Q: The target is an SDR family NAD(P)-dependent oxidoreductase from Marinobacter: MAAPVALITGAAHRLGAHTAETLHGRGWNVVIHYRSRQEQARQLIDKLNRERADSATSAQADLTNPEDLARLAKTACEHWQRLDGLVNNASVFYPNPTKSATEDDWQEIMGANLKAPFFLLQHCLPALKKSSGAVVNLIDIYSEKPLKDHPLYCASKAGLAALTRSWAKDLADV

The starting nanobody is: QVQLQESGGGLVQAGGSLRLSCAASGSVFSDDPMGWYRQAPGKQREFVAISLERSTRYAGSVKGRFTISRDNAKNTVYLQMNSLEPEDTAVYYCNVFIDPRAYWGQGTQVTVSA

Folding the sequences together gives this model.
């Protein structure tokens, strides 16, 4: 049987990399998304491919750029001609107090944390349906711990939670 | 673990310049936002500047006088402070935002004499 394939966003380090390593150890092939951490992504890819040849690849994308999202999805679905998992792990996190937050802060935080998971799923949906695959969205409730002044981050994660529930209802036949 | 060490504080005359440095140890990467805050005696800690991966932001009170820069190879952020005024006297704190936490340095004193 062919190995299942997962795309993990923000996977060059920290939780994303650990997620990729765990799936890889369970026999999955992994597509490591990164935006700017090329060296960390390369090191992870080299490590995983030494363990099992042709089992990991990387894809650079700015998740706030629609053309990059489409290209990322295409790469992930086509490299091994299947996609069985999508893990939306990438996250932008910094303060944006309401009285000083900018349009750029909105685009950066909401774009990466909420908009990208939606459209990335849209692009990947045909492959995920074909494989009866799954989507995992990384959500946390620590918005209150970084103290106040993170309204866009909190909104983005609440929206992602709502999307997760909506997709469970709307896409149950996948 | 992430640890932050500020340096470069001190006493300077009004109109002078000072450059603060903050070295990060541990797992800090170029797309982790790093910034500077300050706290004057009897006041709340206030935002000064932040370096995002591809942009910077400044508080209005320091825009045009202070410049934040970053050396990703050294995991170090700098604050160049020009045209210093007595009102800039404060303890300056470096920080980094790594979802979902913020990490802070111990602070460095900047004193601007008239």
């Amino acid at each position: 049987m062919a190995a299942p394939v997962a795309l993990i966003t923000g996977a060059a380090h920290r939780l994303g990399a650990h997620t990729a390593e765990t799936l890889h150890g369970r026999g999955w092939n992994v597509v490591i998304h990164y935006r700017s951490r090329q060296e960390q992504a390369r090191q992870l890819i080299d490590k995983l491919n030494r363990e099992r040849a042709d089992s990991a690849t990387s894809a650079q994308a700015d998740l706030t750029n629609p053309e990059d999202l489409a290209r990322l999805a295409k790469t992930a679905c086509e490299h091994w001609q299947r996609l069985d998992g999508l893990v939306n792990n990438a996250s932008v996190f910094y303060p944006n107090p309401t009285k000083s937050a900018t349009e750029d802060d909105w685009q950066e935080i909401m774009g990466a944390n909420l908009k990208a998971p939606f459209f990335l799923l849209q692009h990947c949906l045909p492959a995920l349906k074909k494989s009866s695959g799954a989507v995992v969205n990384l959500i946390d409730i620590y918005s209150e711990k970084p103290l106040k002044d993170h309204p866009l981050y909190c909104a983005s994660k609440a929206g992602l939670a709502a999307l997760t529930r909506s997709w469970a209802k709307d896409l149950a036949d996948v | 673990q992430v640890q932050l060490q500020e340096s470069g504080g001190g006493l300077v005359q009004a109109g002078g310049s000072l450059r603060l440095s903050c070295a990060a140890s541990g797992s800090v990467f170029s797309d982790d936002p790093m910034g500077w805050y300050r706290q004057a005696p009897g006041k709340q800690r206030e935002f000064v500047a932040i370096s995002l991966e591809r942009s910077t932001r400044y508080a209005g009170s320091v825009k045009g006088r202070f410049t934040i820069s970053r050396d990703n190879a050294k995991n170090t952020v700098y604050l160049q402070m020009n045209s210093l005024e007595p009102e800039d006297t404060a303890v300056y704190y470096c920080n980094v935002f790594i979802d979902p936490r913020a990490y802070w340095g111990q602070g460095t004193q900047v004193t601007v004499s008239a």

Where do they meet?

A: The site includes the target's basic R14, R35 and R37, a ring-rich loop bearing F93, Y94 and P95, and nearby Y153. Numbering is sequential along each chain, not by antibody convention. All structures and outcomes here, whether gains, losses or no change, are computational predictions rather than measurements.

Q: What does S27→V + D31→V + L52→S + D99→F do? S27 (CDR1) hydrogen-bonds to target R14 through backbone, D31 (CDR1) pairs with target R37, L52 (CDR2) meets target Y94, and D99 (CDR3) hydrogen-bonds to target S91 and Y153.

A: It is expected to reduce affinity, so the starting design stands. No reliable pose emerges, though lost polar bonds are a plausible cause.

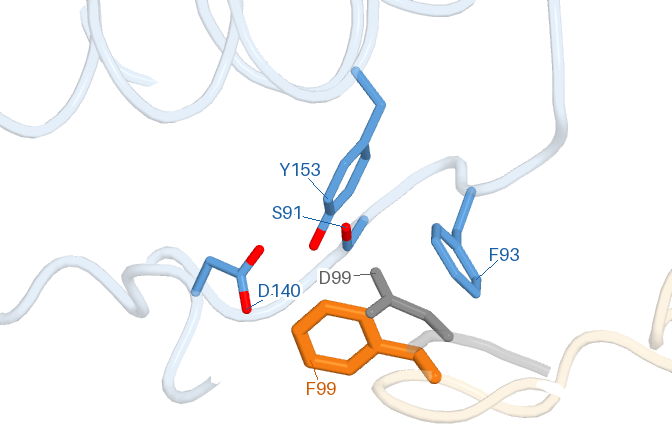
D99→F near target S91, F93, D140 and Y153, with the old side chain gray, the new orange and the target blue. In every panel, a dashed line is a polar contact in that particular model; the text follows the consensus of the predictions, so the two can differ.

Q: And D31→E + I98→T, where D31 pairs with target R37 and I98 in CDR3 rests against target R14?

A: This is predicted to destabilize the complex. The placement is uncertain; a longer acid might fit poorly, or threonine offer too little nonpolar surface.

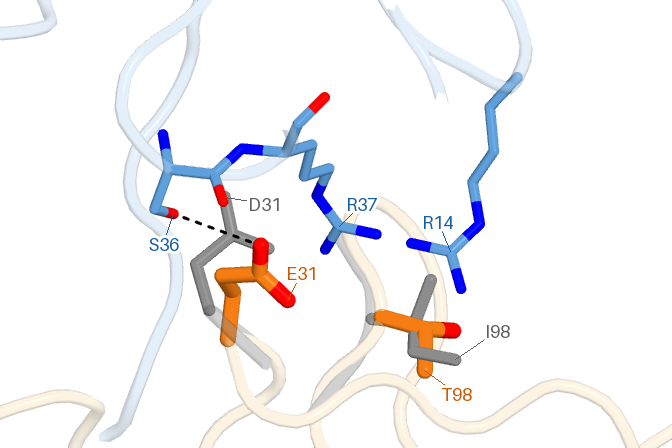
D31→E + I98→T beside target R14, S36 and R37.

Q: S30 in CDR1 grazes target S36, and F97 in CDR3 lies on target F93 and P95. What about S30→Q + F97→M?

A: Predicted affinity is essentially unchanged, so neither edit is kept. Q30 finds no lasting partner, while M97 holds both contacts and adds target H150, suggesting a ring is dispensable there.

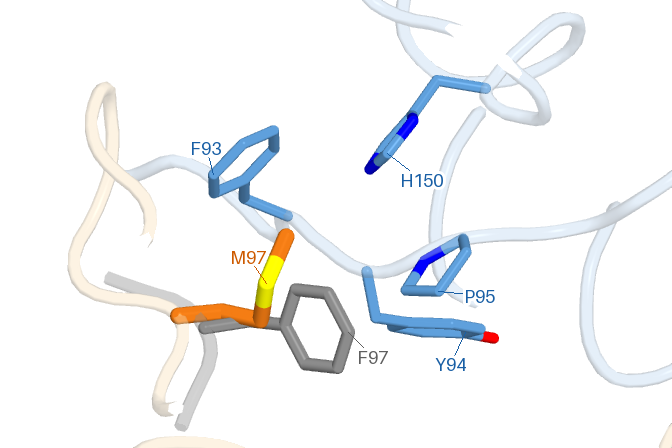
F97→M among target F93, Y94, P95 and H150.

Q: What about D99→E alone? Besides bonding to target S91 and Y153, D99 touches target F93 and sits near the like-charged D140.

A: It is expected to enhance affinity, giving the best design so far. E99 keeps the hydrogen bonds and packing and forms a salt bridge with target K157, probably thanks to its extra methylene.

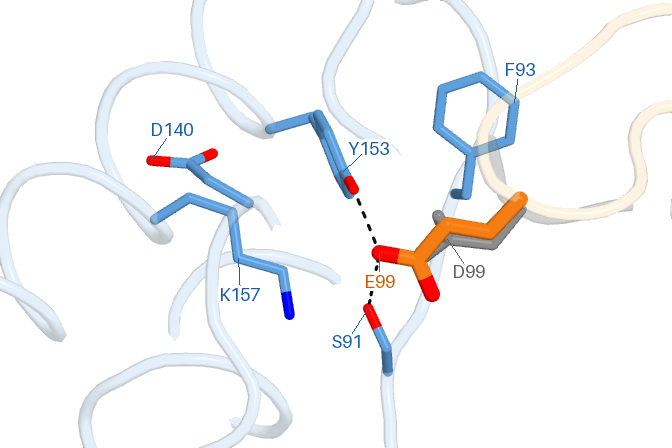
D99→E with target S91, F93, D140, Y153 and K157.

Q: On that design, how does F29→L + D31→K + F97→Y + I98→S fare? F29 in CDR1 contacts target H13, R14, R37 and Q40; the others meet target R37, F93/P95 and R14, respectively.

A: It is predicted to destabilize the complex severely. Without a dependable pose the cause is unclear, but lysine facing target R37 could turn attraction into repulsion.

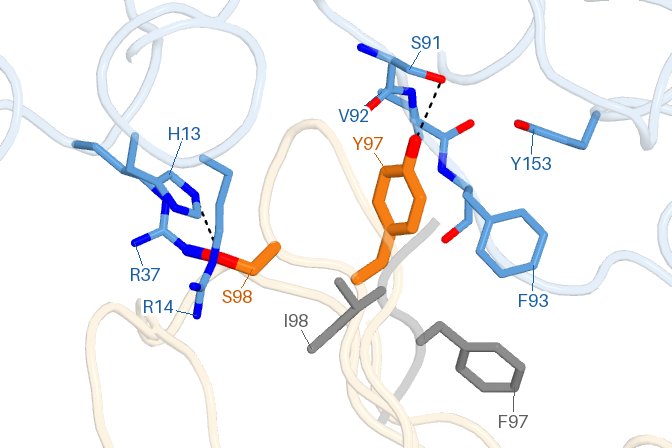
F97→Y + I98→S near target R14, S91, F93 and Y153.

Q: S27 has its backbone bond to target R14, and P100 in CDR3 started against target Y142. What follows from S27→D + P100→I?

A: The pair is expected to reduce affinity. The binding mode is unresolved; proline may have helped hold CDR3 in shape.

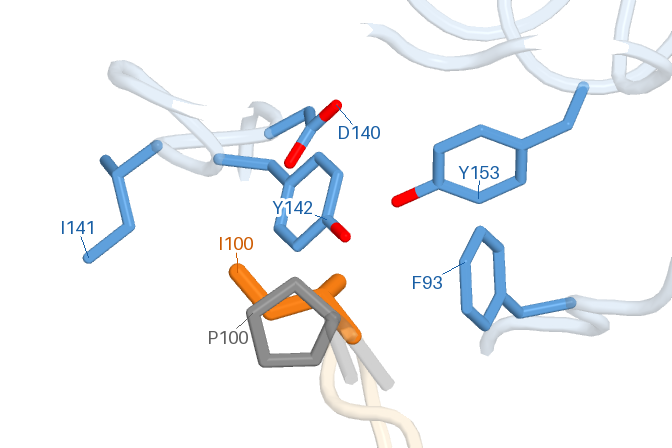
P100→I near target F93, D140, Y142 and Y153.

Q: And F29→T + D31→N + D32→R + E99→W? F29, D31 and D32 all engage target R37, D32 also pairs with target R14, and E99 pairs with target K157.

A: A large destabilization is predicted, with no trustworthy pose. Removing three salt-bridging acids and aiming arginine at arginines probably hurts, and tryptophan may be too bulky.

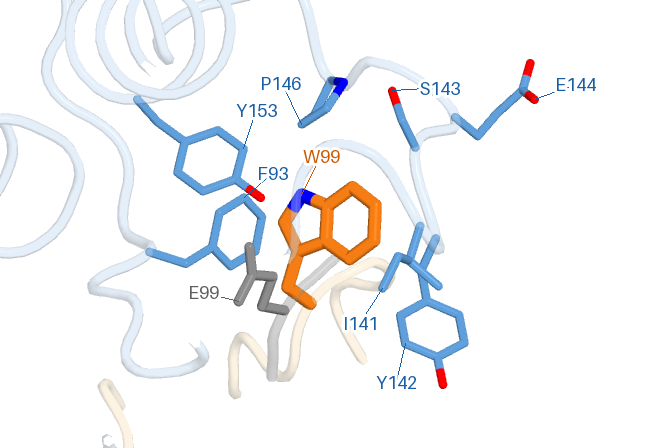
E99→W laid onto the earlier pose, near target F93, Y142 and Y153.

Q: I98 leans on target R14. What does I98→L do?

A: Expected affinity hardly moves, and I98 stays. Leucine only brushes target R14 and F93, so close packing here seems to matter little.

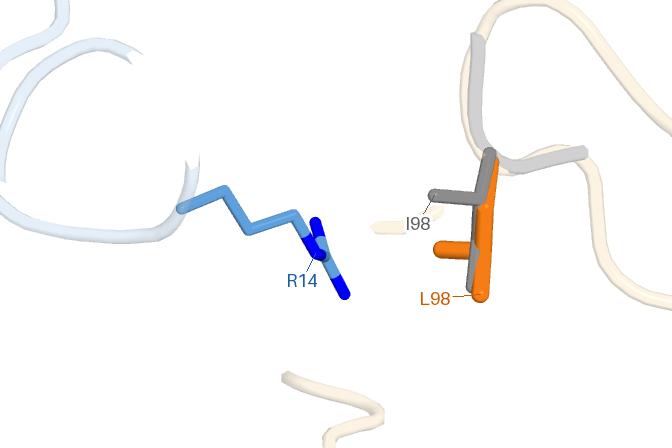
I98→L beside target R14.

Q: How about P33→D + L52→Y + R57→Y + P100→R? P33 (CDR1) and L52 touch target Y94, R57 (CDR2) pairs with target D105, and P100 began beside target Y142.

A: These are expected to reduce affinity sharply. No pose is convincing, but disturbing the packing on target Y94 while deleting a salt bridge could explain it.

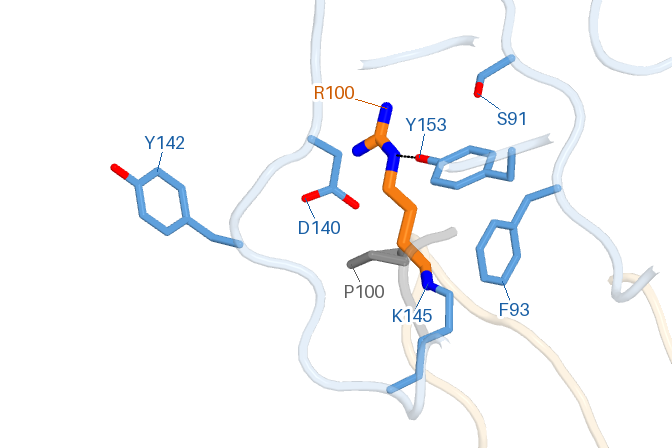
P100→R near target F93, D140, Y142 and Y153.

Q: R54 in CDR2 initially pairs with target D62, close to the like-charged R35. What of R54→K + P100→G, which also replaces the proline by target Y142?

A: Destabilization is predicted. The geometry is uncertain; lysine keeps the charge, but glycine might loosen CDR3.

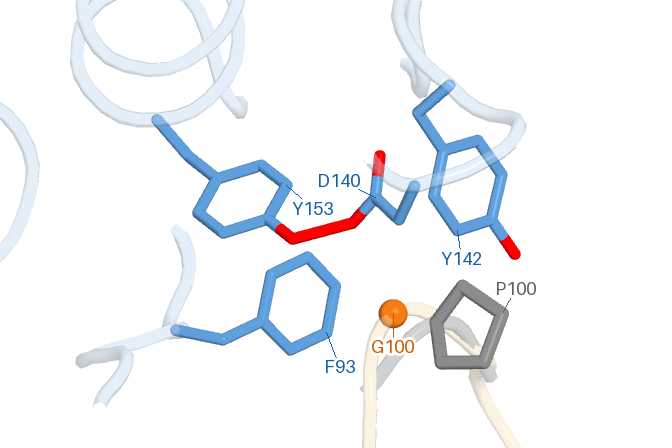
P100→G near target F93, D140, Y142 and Y153.

Q: And D31→S + R57→Y, at the residues paired with target R37 and D105?

A: This variant is predicted to destabilize the complex greatly. It yields no reliable pose, and neither replacement can form a salt bridge, suggesting at least one of those pairs matters.

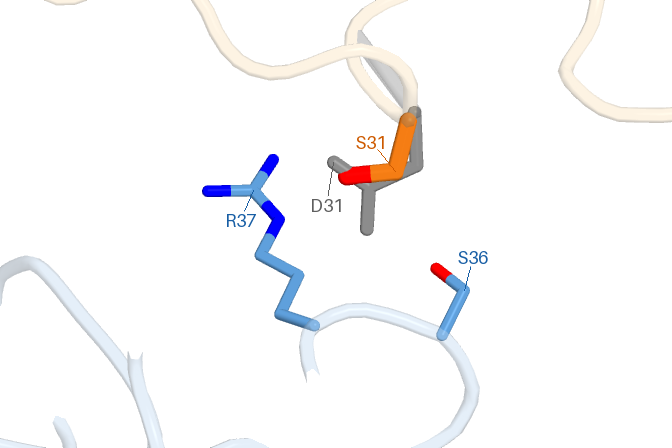
D31→S laid onto the earlier pose, beside target S36 and R37.

Q: What about D31→H + E53→Y + R54→S + R101→I? D31 pairs with target R37, E53 (CDR2) with target R35 and R54 with target D62, while R101 (CDR3) skims target F93.

A: The set is expected to reduce affinity. The nanobody shifts, H31 only grazes target S36 and R37, and the other three lack stable contacts. New framework contacts with target K148 and H150 apparently cannot replace the salt bridges.

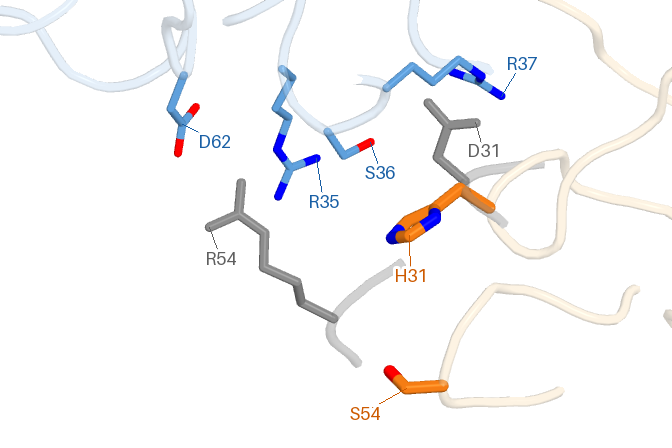
D31→H + R54→S near target R35, S36, R37 and D62.

Q: F29 lies against target H13, R14, R37 and Q40, and F97 against target F93 and P95. What does F29→L + F97→S do?

A: It is predicted to stabilize the complex and becomes the best design so far. L29 retains all but target Q40, S97 touches target F93 and Y94, and the nanobody's framework Y37 gains target P95 and P97. Smaller side chains may let the framework approach, although the nanobody's S27 bond and one D32 salt bridge disappear.

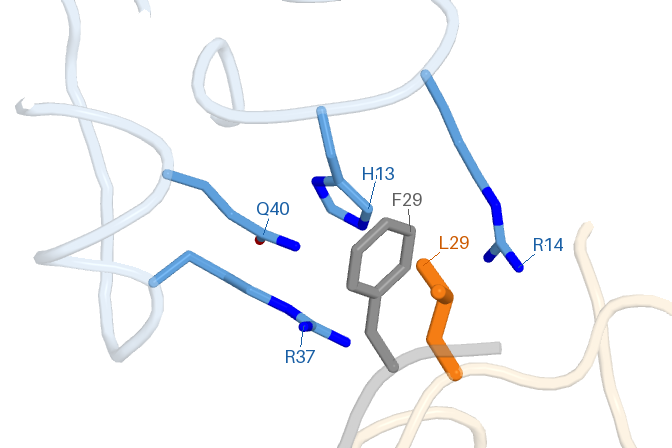
F29→L among target H13, R14, R37 and Q40.

Q: From there, what about L29→F + S97→Y + E99→D + P100→D? L29 and S97 sit as just described; E99 bonds to target S91, Y153 and K157 near D140, and P100 lightly touches target Y142.

A: Affinity is expected to be reduced. The pose shifts: D100 takes over the bonds to target S91 and Y153, and D99 moves to target R14. F29 keeps leucine's contacts, while Y97 covers target F93, P95 and H150. Losing the bridge to target K157 and some framework contacts may contribute.

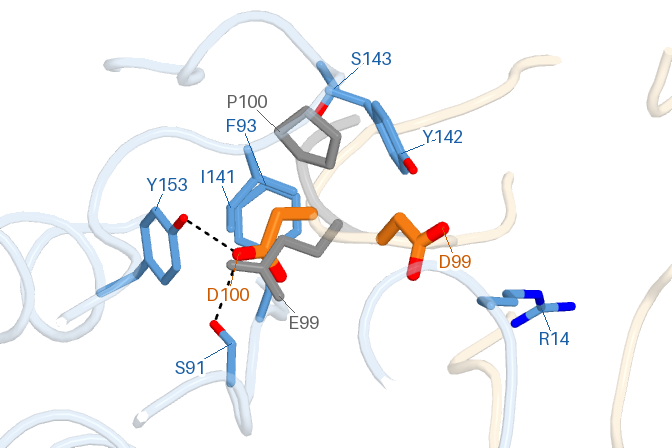
P100→D + E99→D near target R14, S91, F93 and Y153.

Q: And N95→F + E99→V + R101→F + A102→M, all in CDR3? N95 touches target P95, E99 bonds to target S91, Y153 and K157, R101 skims target F93, and A102 skims target F93 and H150.

A: Together they are expected to enhance affinity, and all are kept. F95 rests on target P95, V99 on target F93 and Y153, and M102 on target F93, P95 and H150; F101 remains peripheral. Added nonpolar packing, and removing an acid near target D140, may outweigh the lost polar bonds, though no edit can be credited alone.

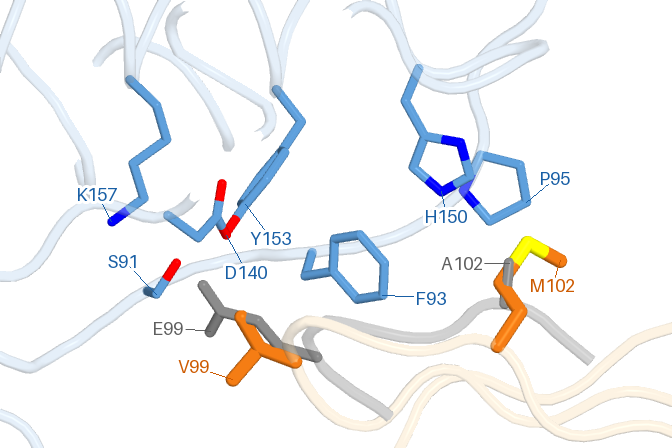
E99→V + A102→M near target F93, P95, D140, H150, Y153 and K157.

Q: Which design is best overall?

A: That one, with a confidently modelled interface and far higher predicted affinity than the start. It carries F29→L + N95→F + F97→S + D99→V + R101→F + A102→M: QVQLQESGGGLVQAGGSLRLSCAASGSVLSDDPMGWYRQAPGKQREFVAISLERSTRYAGSVKGRFTISRDNAKNTVYLQMNSLEPEDTAVYYCFVSIVPFMYWGQGTQVTVSA

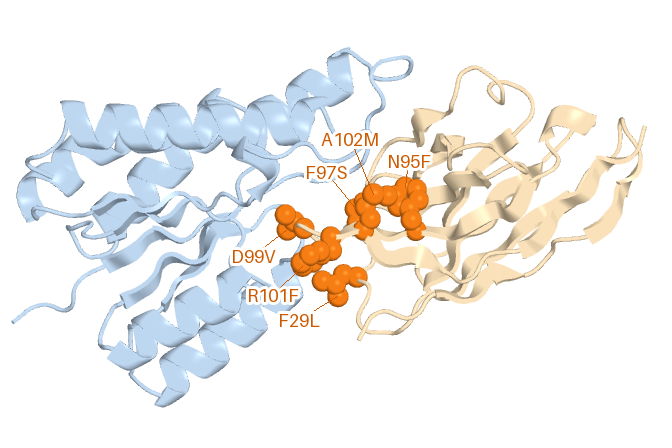
The final complex, with the target pale blue, the nanobody pale orange and side chains differing from the start as orange spheres.

Q: What does this target want from a binder?

A: The predictions favor acids at nanobody positions 31, 32 and 53, facing target R37, R14 and R35, and arginine at 57, facing target D105. They favor nonpolar cover for target F93, Y94 and P95 from the nanobody's P33, L52, F95, M102 and framework, with leucine at 29 and a small residue at 97. At 99, glutamate beats aspartate, and valine works alongside the other CDR3 edits; large aromatics there appear only in poorer variants. Avoid positive charges facing the target's arginines, and be wary of replacing nanobody D31, R57 or P100: every such variant is predicted to bind more weakly, although each also carries other edits.